# Substitutions in a minibinder against an Enterobacteriaceae DNA-binding response regulator

The target was a DNA-binding response regulator from Enterobacteriaceae.

Target sequence: MISKKIIRIYVITDNYFLYYGIRELIYDSKVFESYTYNVEQTTKLPALIFYHKYHTQDIIITDNFLHCYAVSKYRPEKTLILPCNYDLDKYIECFNDLTNQDYLHSALYFKKLSSKETLLLTLFSEGATDDKIAIMLNITKKTISSHRRNILQKLNLKNRHELYMYALATKEGLYEHV

Starting binder, 64 residues: DEEEEARARAVEFLQELFQLFLKAVRRSGGGGSSEADRDELFRQFLSELFETFDEDEVADFFKE

In silico complex, binder last:
């Protein structure tokens, strides 16, 4: 009786070429030969994340902060979450960690923010007004608005409400940069 | 039984997410306080839910 470990791999994107590239990387990789696995393209987080008892390992590739937030709340530590913008070498490196059992839950890592951007997120999460931030940091409201736009782009956030949701979730410790 | 537990977790998560959304609106300096503004905010939340999560889970969240 032979039982391989099961890995479910979800590439959450509407970009078929990204999905195809990752799928081919996985098919060509010797890392996955010892597993029963499936690579799916989806546009939405699978409901499976709420069935923690039946999942041994999942790999979720996404740029969406809400996917990371959900995984942080409800998935066991064996879920690997990766961004969509790695090069091939970085994906291979992460997959090798999977087989070495030094598996890291990386739900928090999207892109590094500058020290100023991190400070602004903290102030946003505390409810500081733009007037107050302008005084504290000796910058204009126009500059604060520009930083918000840059942070939105870096984190692939869709709107102002997602930015403040991200800031609040980070303050609560649901995301920790590794 | 396990499906029921998973469904309960999904509902709990969506409730928490909605509370996070409301807090974010308050922290962002929220728009006007009219009913039209509240309806638009709720519509935005629903749109994000349907773009992000499975329709079955979202539908269960709105059951009474």
């Amino acid at each position: 009786m032979i039982s391989k470990k099961i890995i479910r791999i979800y590439v959450i994107t509407d970009n078929y070429f990204l999905y195809y590239g990752i799928r081919e990387l996985i098919y060509d990789s010797k890392v996955f030969e010892s597993y029963t696995y499936n690579v799916e393209q989806t546009t939405k987080l699978p409901a499976l994340i709420f069935y923690h008892k039946y999942h041994t390992q999942d790999i979720i590739i996404t740029d969406n902060f809400l996917h990371c937030y959900a995984v942080s709340k409800y998935r066991p530590e064996k879920t690997l979450i990766l961004p969509c913008n790695y090069d091939l070498d970085k994906y291979i490196e992460c997959f090798n960690d999977l087989t070495n059992q030094d598996y890291l839950h990386s739900a928090l890592y999207f892109k590094k923010l500058s020290s100023k951007e991190t400070l602004l997120l903290t102030l946003f999460s505390e409810g500081a007004t733009d007037d107050k931030i302008a005084i504290m940091l000796n910058i204009t409201k126009k500059t604060i608005s520009s930083h918000r736009r840059n942070i939105l782009q870096k984190l692939n956030l869709k709107n102002r409400h997602e930015l403040y949701m991200y800031a609040l979730a980070t303050k609560e410790g649901l995301y920790e940069h590794v | 039984d396990e499906e029921e537990e998973a469904r309960a977790r999904a509902v709990e998560f969506l409730q928490e997410l909605f509370q996070l959304f409301l807090k974010a609106v308050r922290r962002s300096g929220g728009g006007g306080s009219s009913e039209a503004d509240r309806d638009e905010l709720f519509r935005q939340f629903l749109s994000e839910l349907f773009e992000t999560f499975d329709e079955d889970e979202v539908a269960d969240f709105f059951k009474e």

All structures and binding effects here came from computation, and none was measured.

## Design 1: A6->V + E12->V

In the binder's first helix, A6 rested against target F50 and Y51, while E12 only grazed target Y74. Modelling the pair suggested poorer binding than the starting design. No reliable pose emerged, so the new contacts were unknown. Valine branches close to the backbone and favors helices less than either original residue, so two of them may have weakened this helix.

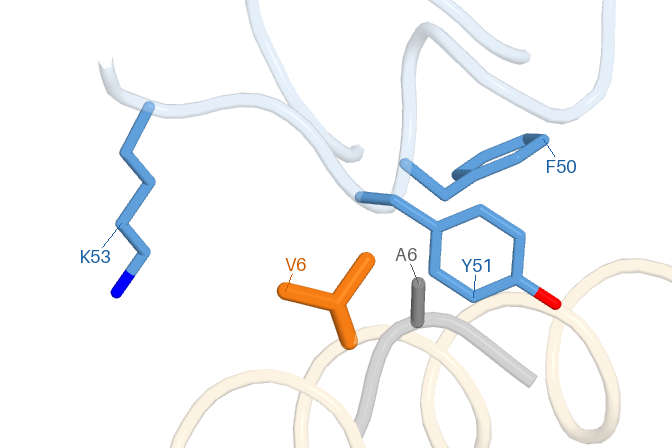
A6->V beside target F50, Y51 and K53, with the old side chain gray, the new one orange and target residues blue. Throughout, dashed lines are the polar contacts of just the one model drawn; the description keeps to bonds found in a majority of the models.

## Design 2: E5->T + E51->L

Binder E5, in the first helix, had no consistent partner, whereas E51, in the second, formed a salt bridge with target K158. With both substitutions, predicted binding dropped and the binder's placement became uncertain. Leucine cannot pair with a lysine's charge, which may have mattered, though threonine could also have cost helix stability.

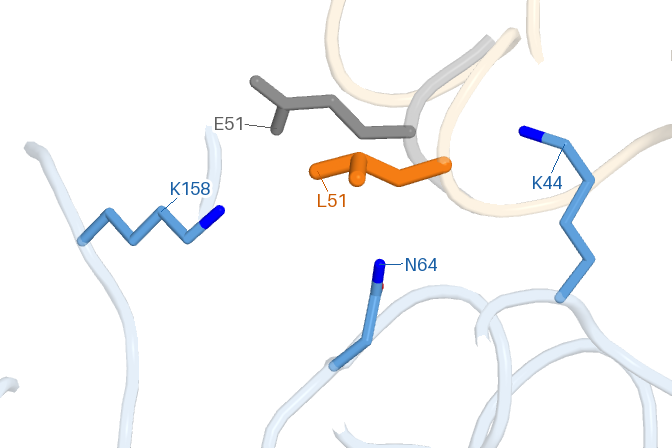
E51->L with target K44, N64 and K158.

## Design 3: E3->D + V25->N

Near opposite ends of the binder's first helix, E3 brushed target Y51 and V25 lay against target H161. Predicted affinity worsened, and the model could not settle on a complex. Asparagine put a polar group at a nonpolar contact, and both new residues are relatively poor helix formers. Either effect could have contributed.

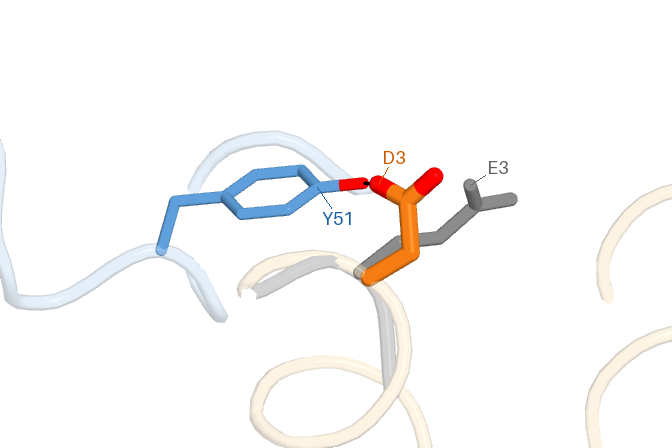
E3->D near target Y51.

## Design 4: A24->F + E51->Q

Binder A24, late in the first helix, sat against target Y164 and M165, and binder E51 paired with target K158. This variant was expected to lose affinity. Its pose was unreliable, but a phenyl ring may have crowded a space suited to alanine. Glutamine also removed the charge at 51, so the loss could not be assigned to one substitution.

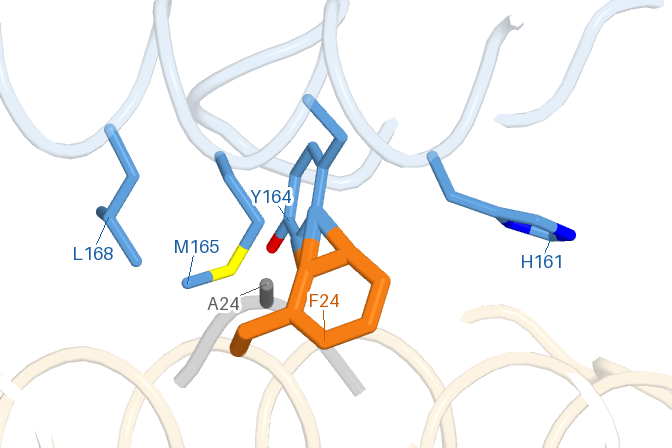
A24->F among target H161, Y164, M165 and L168.

## Design 5: T52->N

At the end of the binder's second helix, T52 made a backbone-to-backbone hydrogen bond with target L45 and contacted target L66. With asparagine there, the model had the variant roughly matching the best design so far, still the starting one.

The pose shifted, leaving N52 only faintly in touch with target A47. Binder F45 picked up target L66 and M165, and the backbone of binder S47 bonded to target K44. Meanwhile, binder R9 lost its hydrogen bond to target H52, and binder F13 and F21 lost target Y69 and H161, respectively. Gains and losses apparently cancelled, and the substitution was not kept.

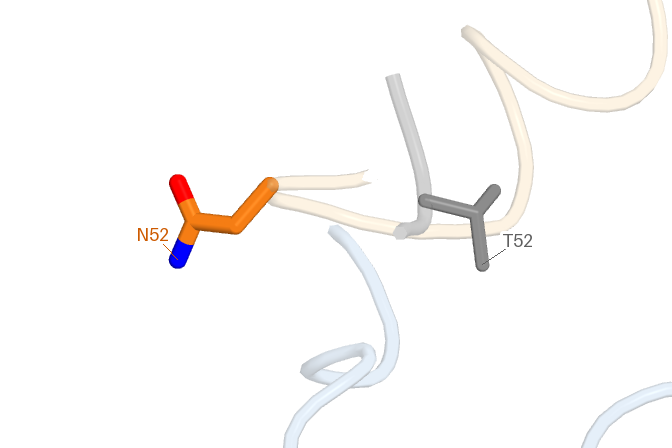
T52->N, with the old binder overlaid on the new pose and no target residue near enough to draw.

## Design 6: A6->N + A10->D

These binder alanines, a helical turn apart, both touched target F50, and A6 also reached target Y51. The calculation pointed to poorer binding and gave no dependable pose. Covering an aromatic patch with an amide and a carboxylate probably meant stripping water from polar groups with little in return.

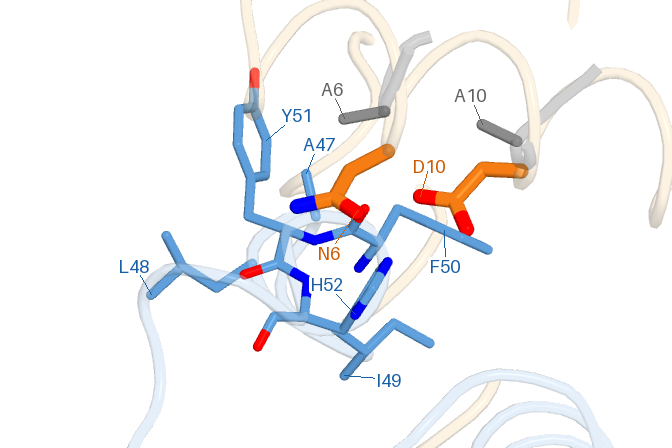
A6->N + A10->D overlaid on the earlier pose, with target A47 through H52.

## Design 7: F21->L + A24->F

In the binder's first helix, F21 contacted target H161 and M165, next to A24 on target Y164 and M165. Binding fell, according to the model, and no trustworthy arrangement was found. Both new residues were hydrophobic, so shape was the likelier problem. A24->F had now appeared in two weaker predictions, though never alone.

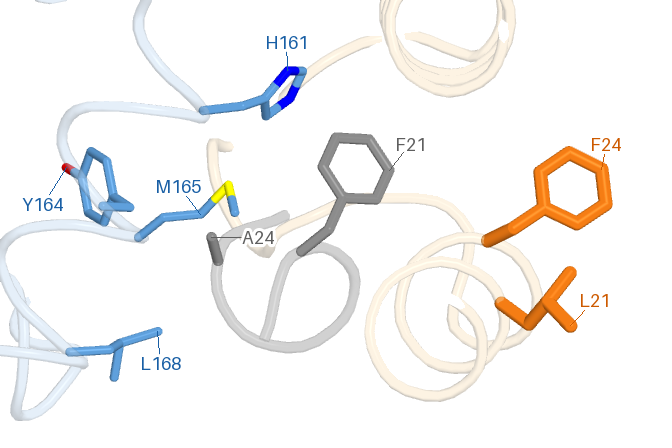
F21->L + A24->F overlaid on the earlier pose, with target H161, Y164, M165 and L168.

## Design 8: E16->P + E48->A

Binder E16, midway along the first helix, formed a salt bridge with target K73. Binder E48, in the second, hydrogen-bonded to target N159 but lay near the like-charged target E162. Computed affinity declined, and the docking was left unresolved. Proline was the obvious suspect, since it disrupts helical hydrogen bonding and cannot form the salt bridge, but alanine also removed a polar side chain.

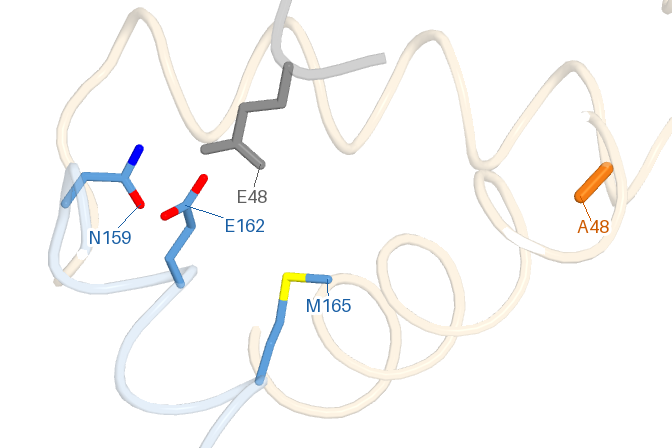
E48->A overlaid on the earlier pose, with target N159, E162 and M165.

## Design 9: A10->M

Binder A10 offered only a methyl group to target F50. The methionine variant was predicted to gain affinity, and it became the best design so far.

M10 kept the same partner, and its longer, flexible side chain probably covered the ring more fully. A preference for nonpolar contact would also fit the result with aspartate in design 6. Elsewhere, binder E16 gained a hydrogen bond to target Y69 and nestled against target K73, and binder R27 made further contact with target S125. Binder L17, K23 and V25 lost touch with target M165, L168 and H161, respectively.

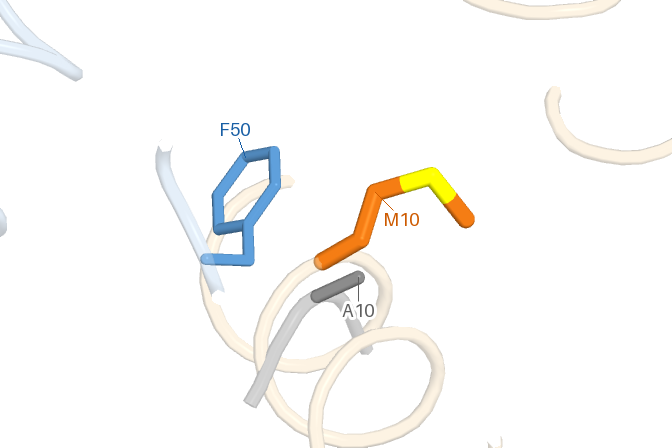
A10->M beside target F50.

## Design 10: E16->L + A24->G

Binder E16 now engaged both target Y69 and K73, while A24 still sat against target Y164 and M165. The best design so far was predicted to be much the better binder, and the variant had no credible pose. Leucine could supply neither the hydrogen bond nor the salt bridge, and glycine removed a methyl group while probably loosening the helix. Their separate costs were unknown.

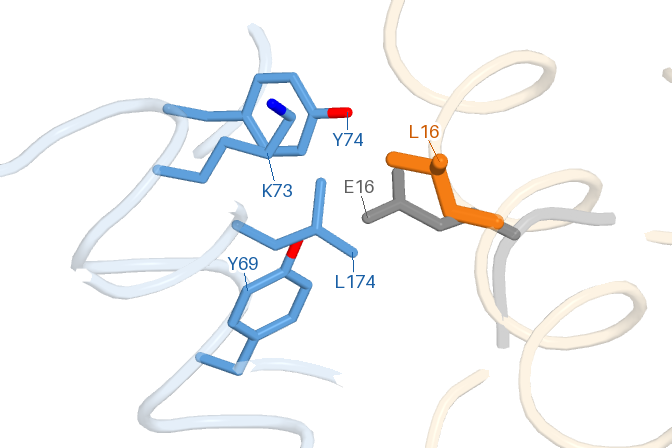
E16->L with target Y69, K73, Y74 and L174.

## Design 11: F13->Y + F21->L

Binder F13, in the first helix, was surrounded by target F50, Y69, A70, K73 and Y74, and binder F21 met target H161 and M165. Modelling suggested far poorer binding, with no well-defined complex. Although both substitutions look conservative, tyrosine may have pushed a hydroxyl into a snug pocket, and leucine gave up a flat aromatic face.

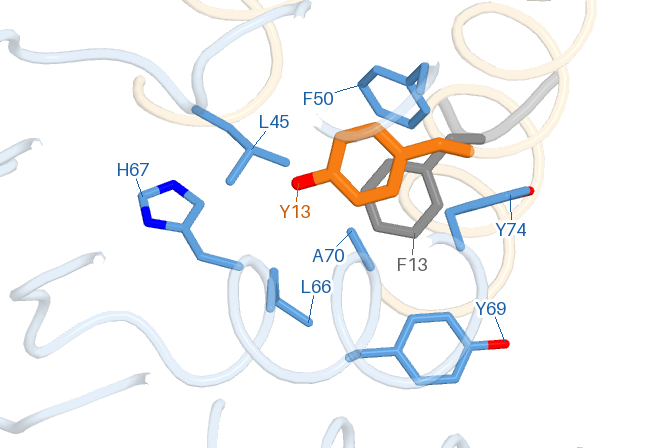
F13->Y among target L45, F50, L66, H67, Y69, A70 and Y74.

## Design 12: E51->D

In the best design so far, binder E51 lacked its earlier salt bridge and only skimmed target T43 and K44. With aspartate, predicted binding held about steady. D51 made the same marginal contacts, while binder K23 and F53 gained target L168 and L45, respectively. Shortening a lightly engaged side chain while keeping its charge seemed to matter little, and E51 stayed.

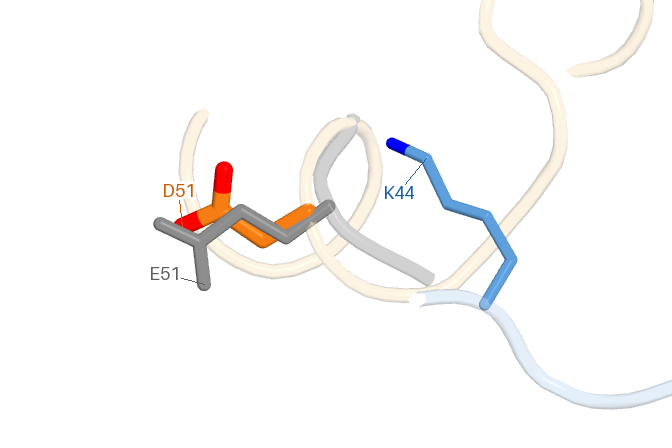
E51->D near target K44.

## Design 13: L49->F + F53->L

Binder L49, in the second helix, had slight contact with target L66. Binder F53, in the following loop, leaned on target F50 and made a backbone hydrogen bond to target K44. Modelled affinity worsened.

F49 contacted target N64 and L66 and formed a backbone bond with target L45, but L53 held no stable contact. Despite some gains elsewhere, binder E16, L17 and L20 lost close contact with target K73, L66 and Y69, respectively. The new interactions at 49 probably did not repay the losses at 53 and along the first helix.

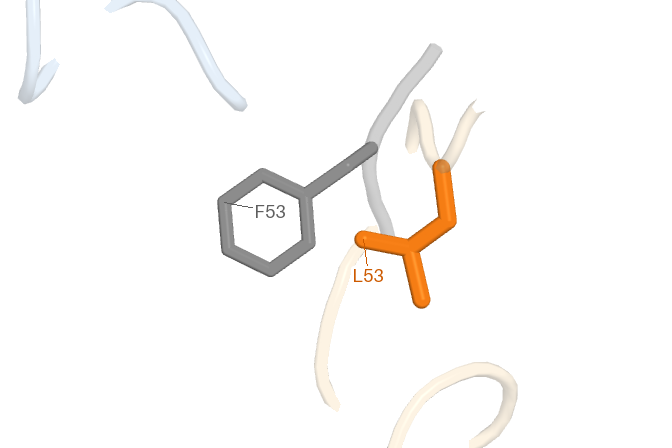
F53->L, with the old binder overlaid on the new pose and no target residue within drawing range.

## Design 14: E48->T + F50->N

In the binder's second helix, E48 hydrogen-bonded to target N159 and H161 while pressing against the like-charged target E162. Binder F50 bonded through its backbone to target K44. The variant was expected to keep about the same affinity and was not carried forward.

T48 hydrogen-bonded to target E162 instead, perhaps offsetting the lost bonds by relieving repulsion. N50 retained the backbone bond, which needs no particular side chain. Binder V25 regained target H161, and binder E51 paired with target K158 again.

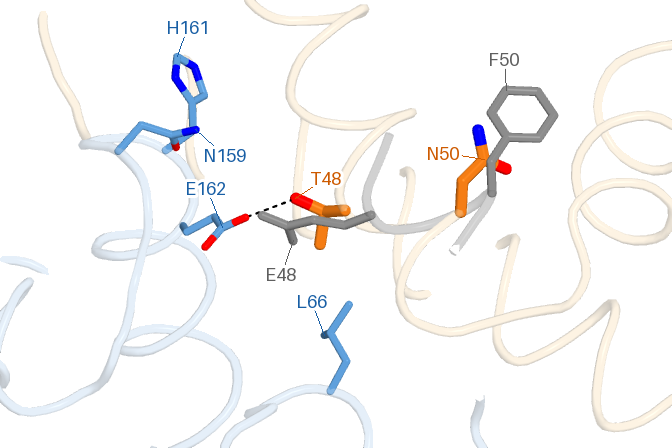
E48->T + F50->N with target L66, N159, H161 and E162.

## Design 15: S28->M + S33->M

Binder S28, at the end of the first helix, touched target R160 and Y164 and made a backbone hydrogen bond to R160. Binder S33, in the next loop, had no regular partner. This variant was predicted to outperform the best design so far by a wide margin, and replaced it.

M28 lost the hydrogen bond but lay against target R160, H161 and Y164, and binder E51 recovered its salt bridge with target K158. M33 remained without a steady contact. Broader nonpolar coverage at 28 was the likelier explanation, although neither methionine was tested alone.

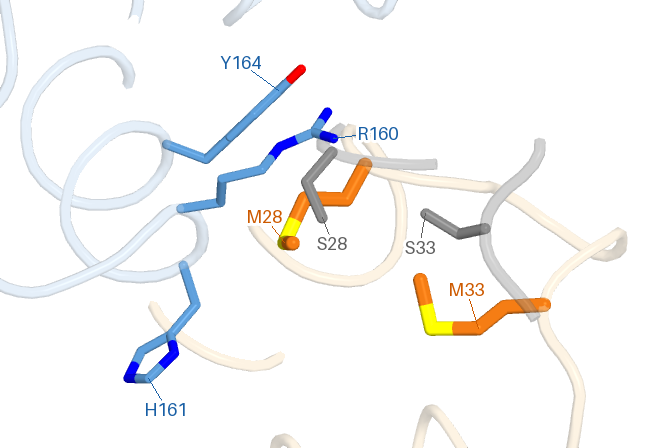
S28->M + S33->M with target R160, H161 and Y164.

## Design 16: K23->R + Q44->E

Binder K23, in the first helix, now touched target L168 and formed a salt bridge with target E172. Binder Q44, in the second, was only loosely in contact with target N159 and H161. The calculation suggested better binding, and both substitutions were kept.

R23 retained the salt bridge but lost L168, and E44 remained peripheral. Arginine can engage a carboxylate through two hydrogen bonds, but the contacts did not clearly explain the gain.

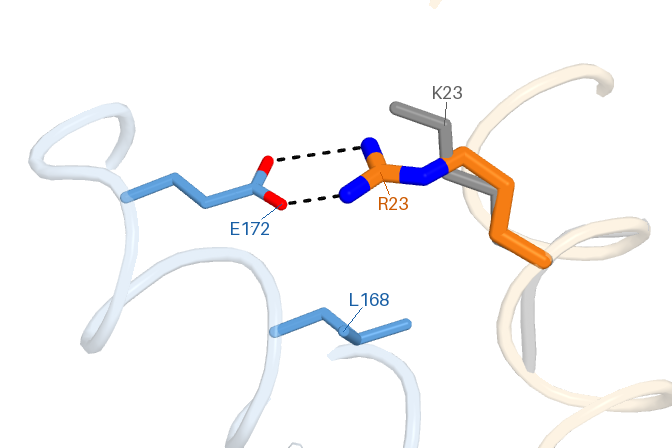
K23->R beside target L168 and E172.

## The best design and what the target wants

The best design overall was design 16, carrying A10->M + K23->R + S28->M + S33->M + Q44->E. It had a confidently modelled interface and was predicted to bind far better than the start.

Final sequence: DEEEEARARMVEFLQELFQLFLRAVRRMGGGGMSEADRDELFREFLSELFETFDEDEVADFFKE

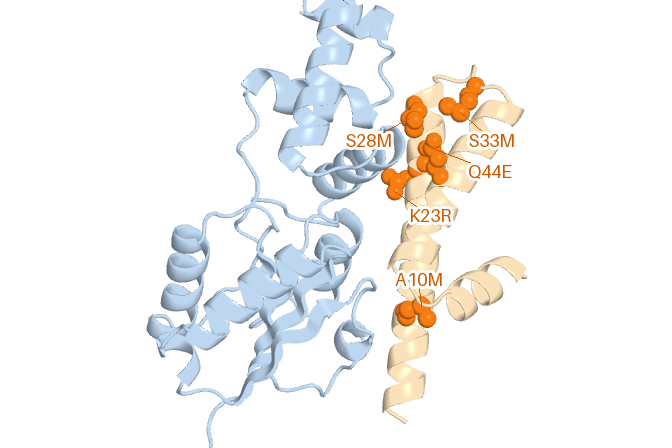
The whole final complex, with the target pale blue, the binder pale orange and side chains that differ from the start as orange spheres.

The predictions favored a long first helix with a nonpolar face covering two target patches. Around target F50, Y69 and Y74, that meant binder A6, M10, F13 and L17, with methionine at 10 the only gain traced to a single substitution. Around target H161, Y164 and M165, it meant binder L20, F21, a small A24 and a longer M28, supported by F45 from the second helix.

Polar contacts bordered this face. The favored design had an acid at binder 16 for target K73 and Y69, and a base at 23 for target E172. Binder R9 and R27 hydrogen-bonded to the backbone of target F50 and S125, respectively. Binder positions 48, 50, 51 and 52 tolerated the polar replacements in designs 5, 12 and 14, while F53 looked worth keeping.

The predictions argued against polar residues at binder 6 and 10, losing the acid at 16, resizing 24, altering the phenylalanines at 13 and 21, and putting proline or glycine in the first helix. These warnings all came from paired substitutions, so each is less certain for any one position.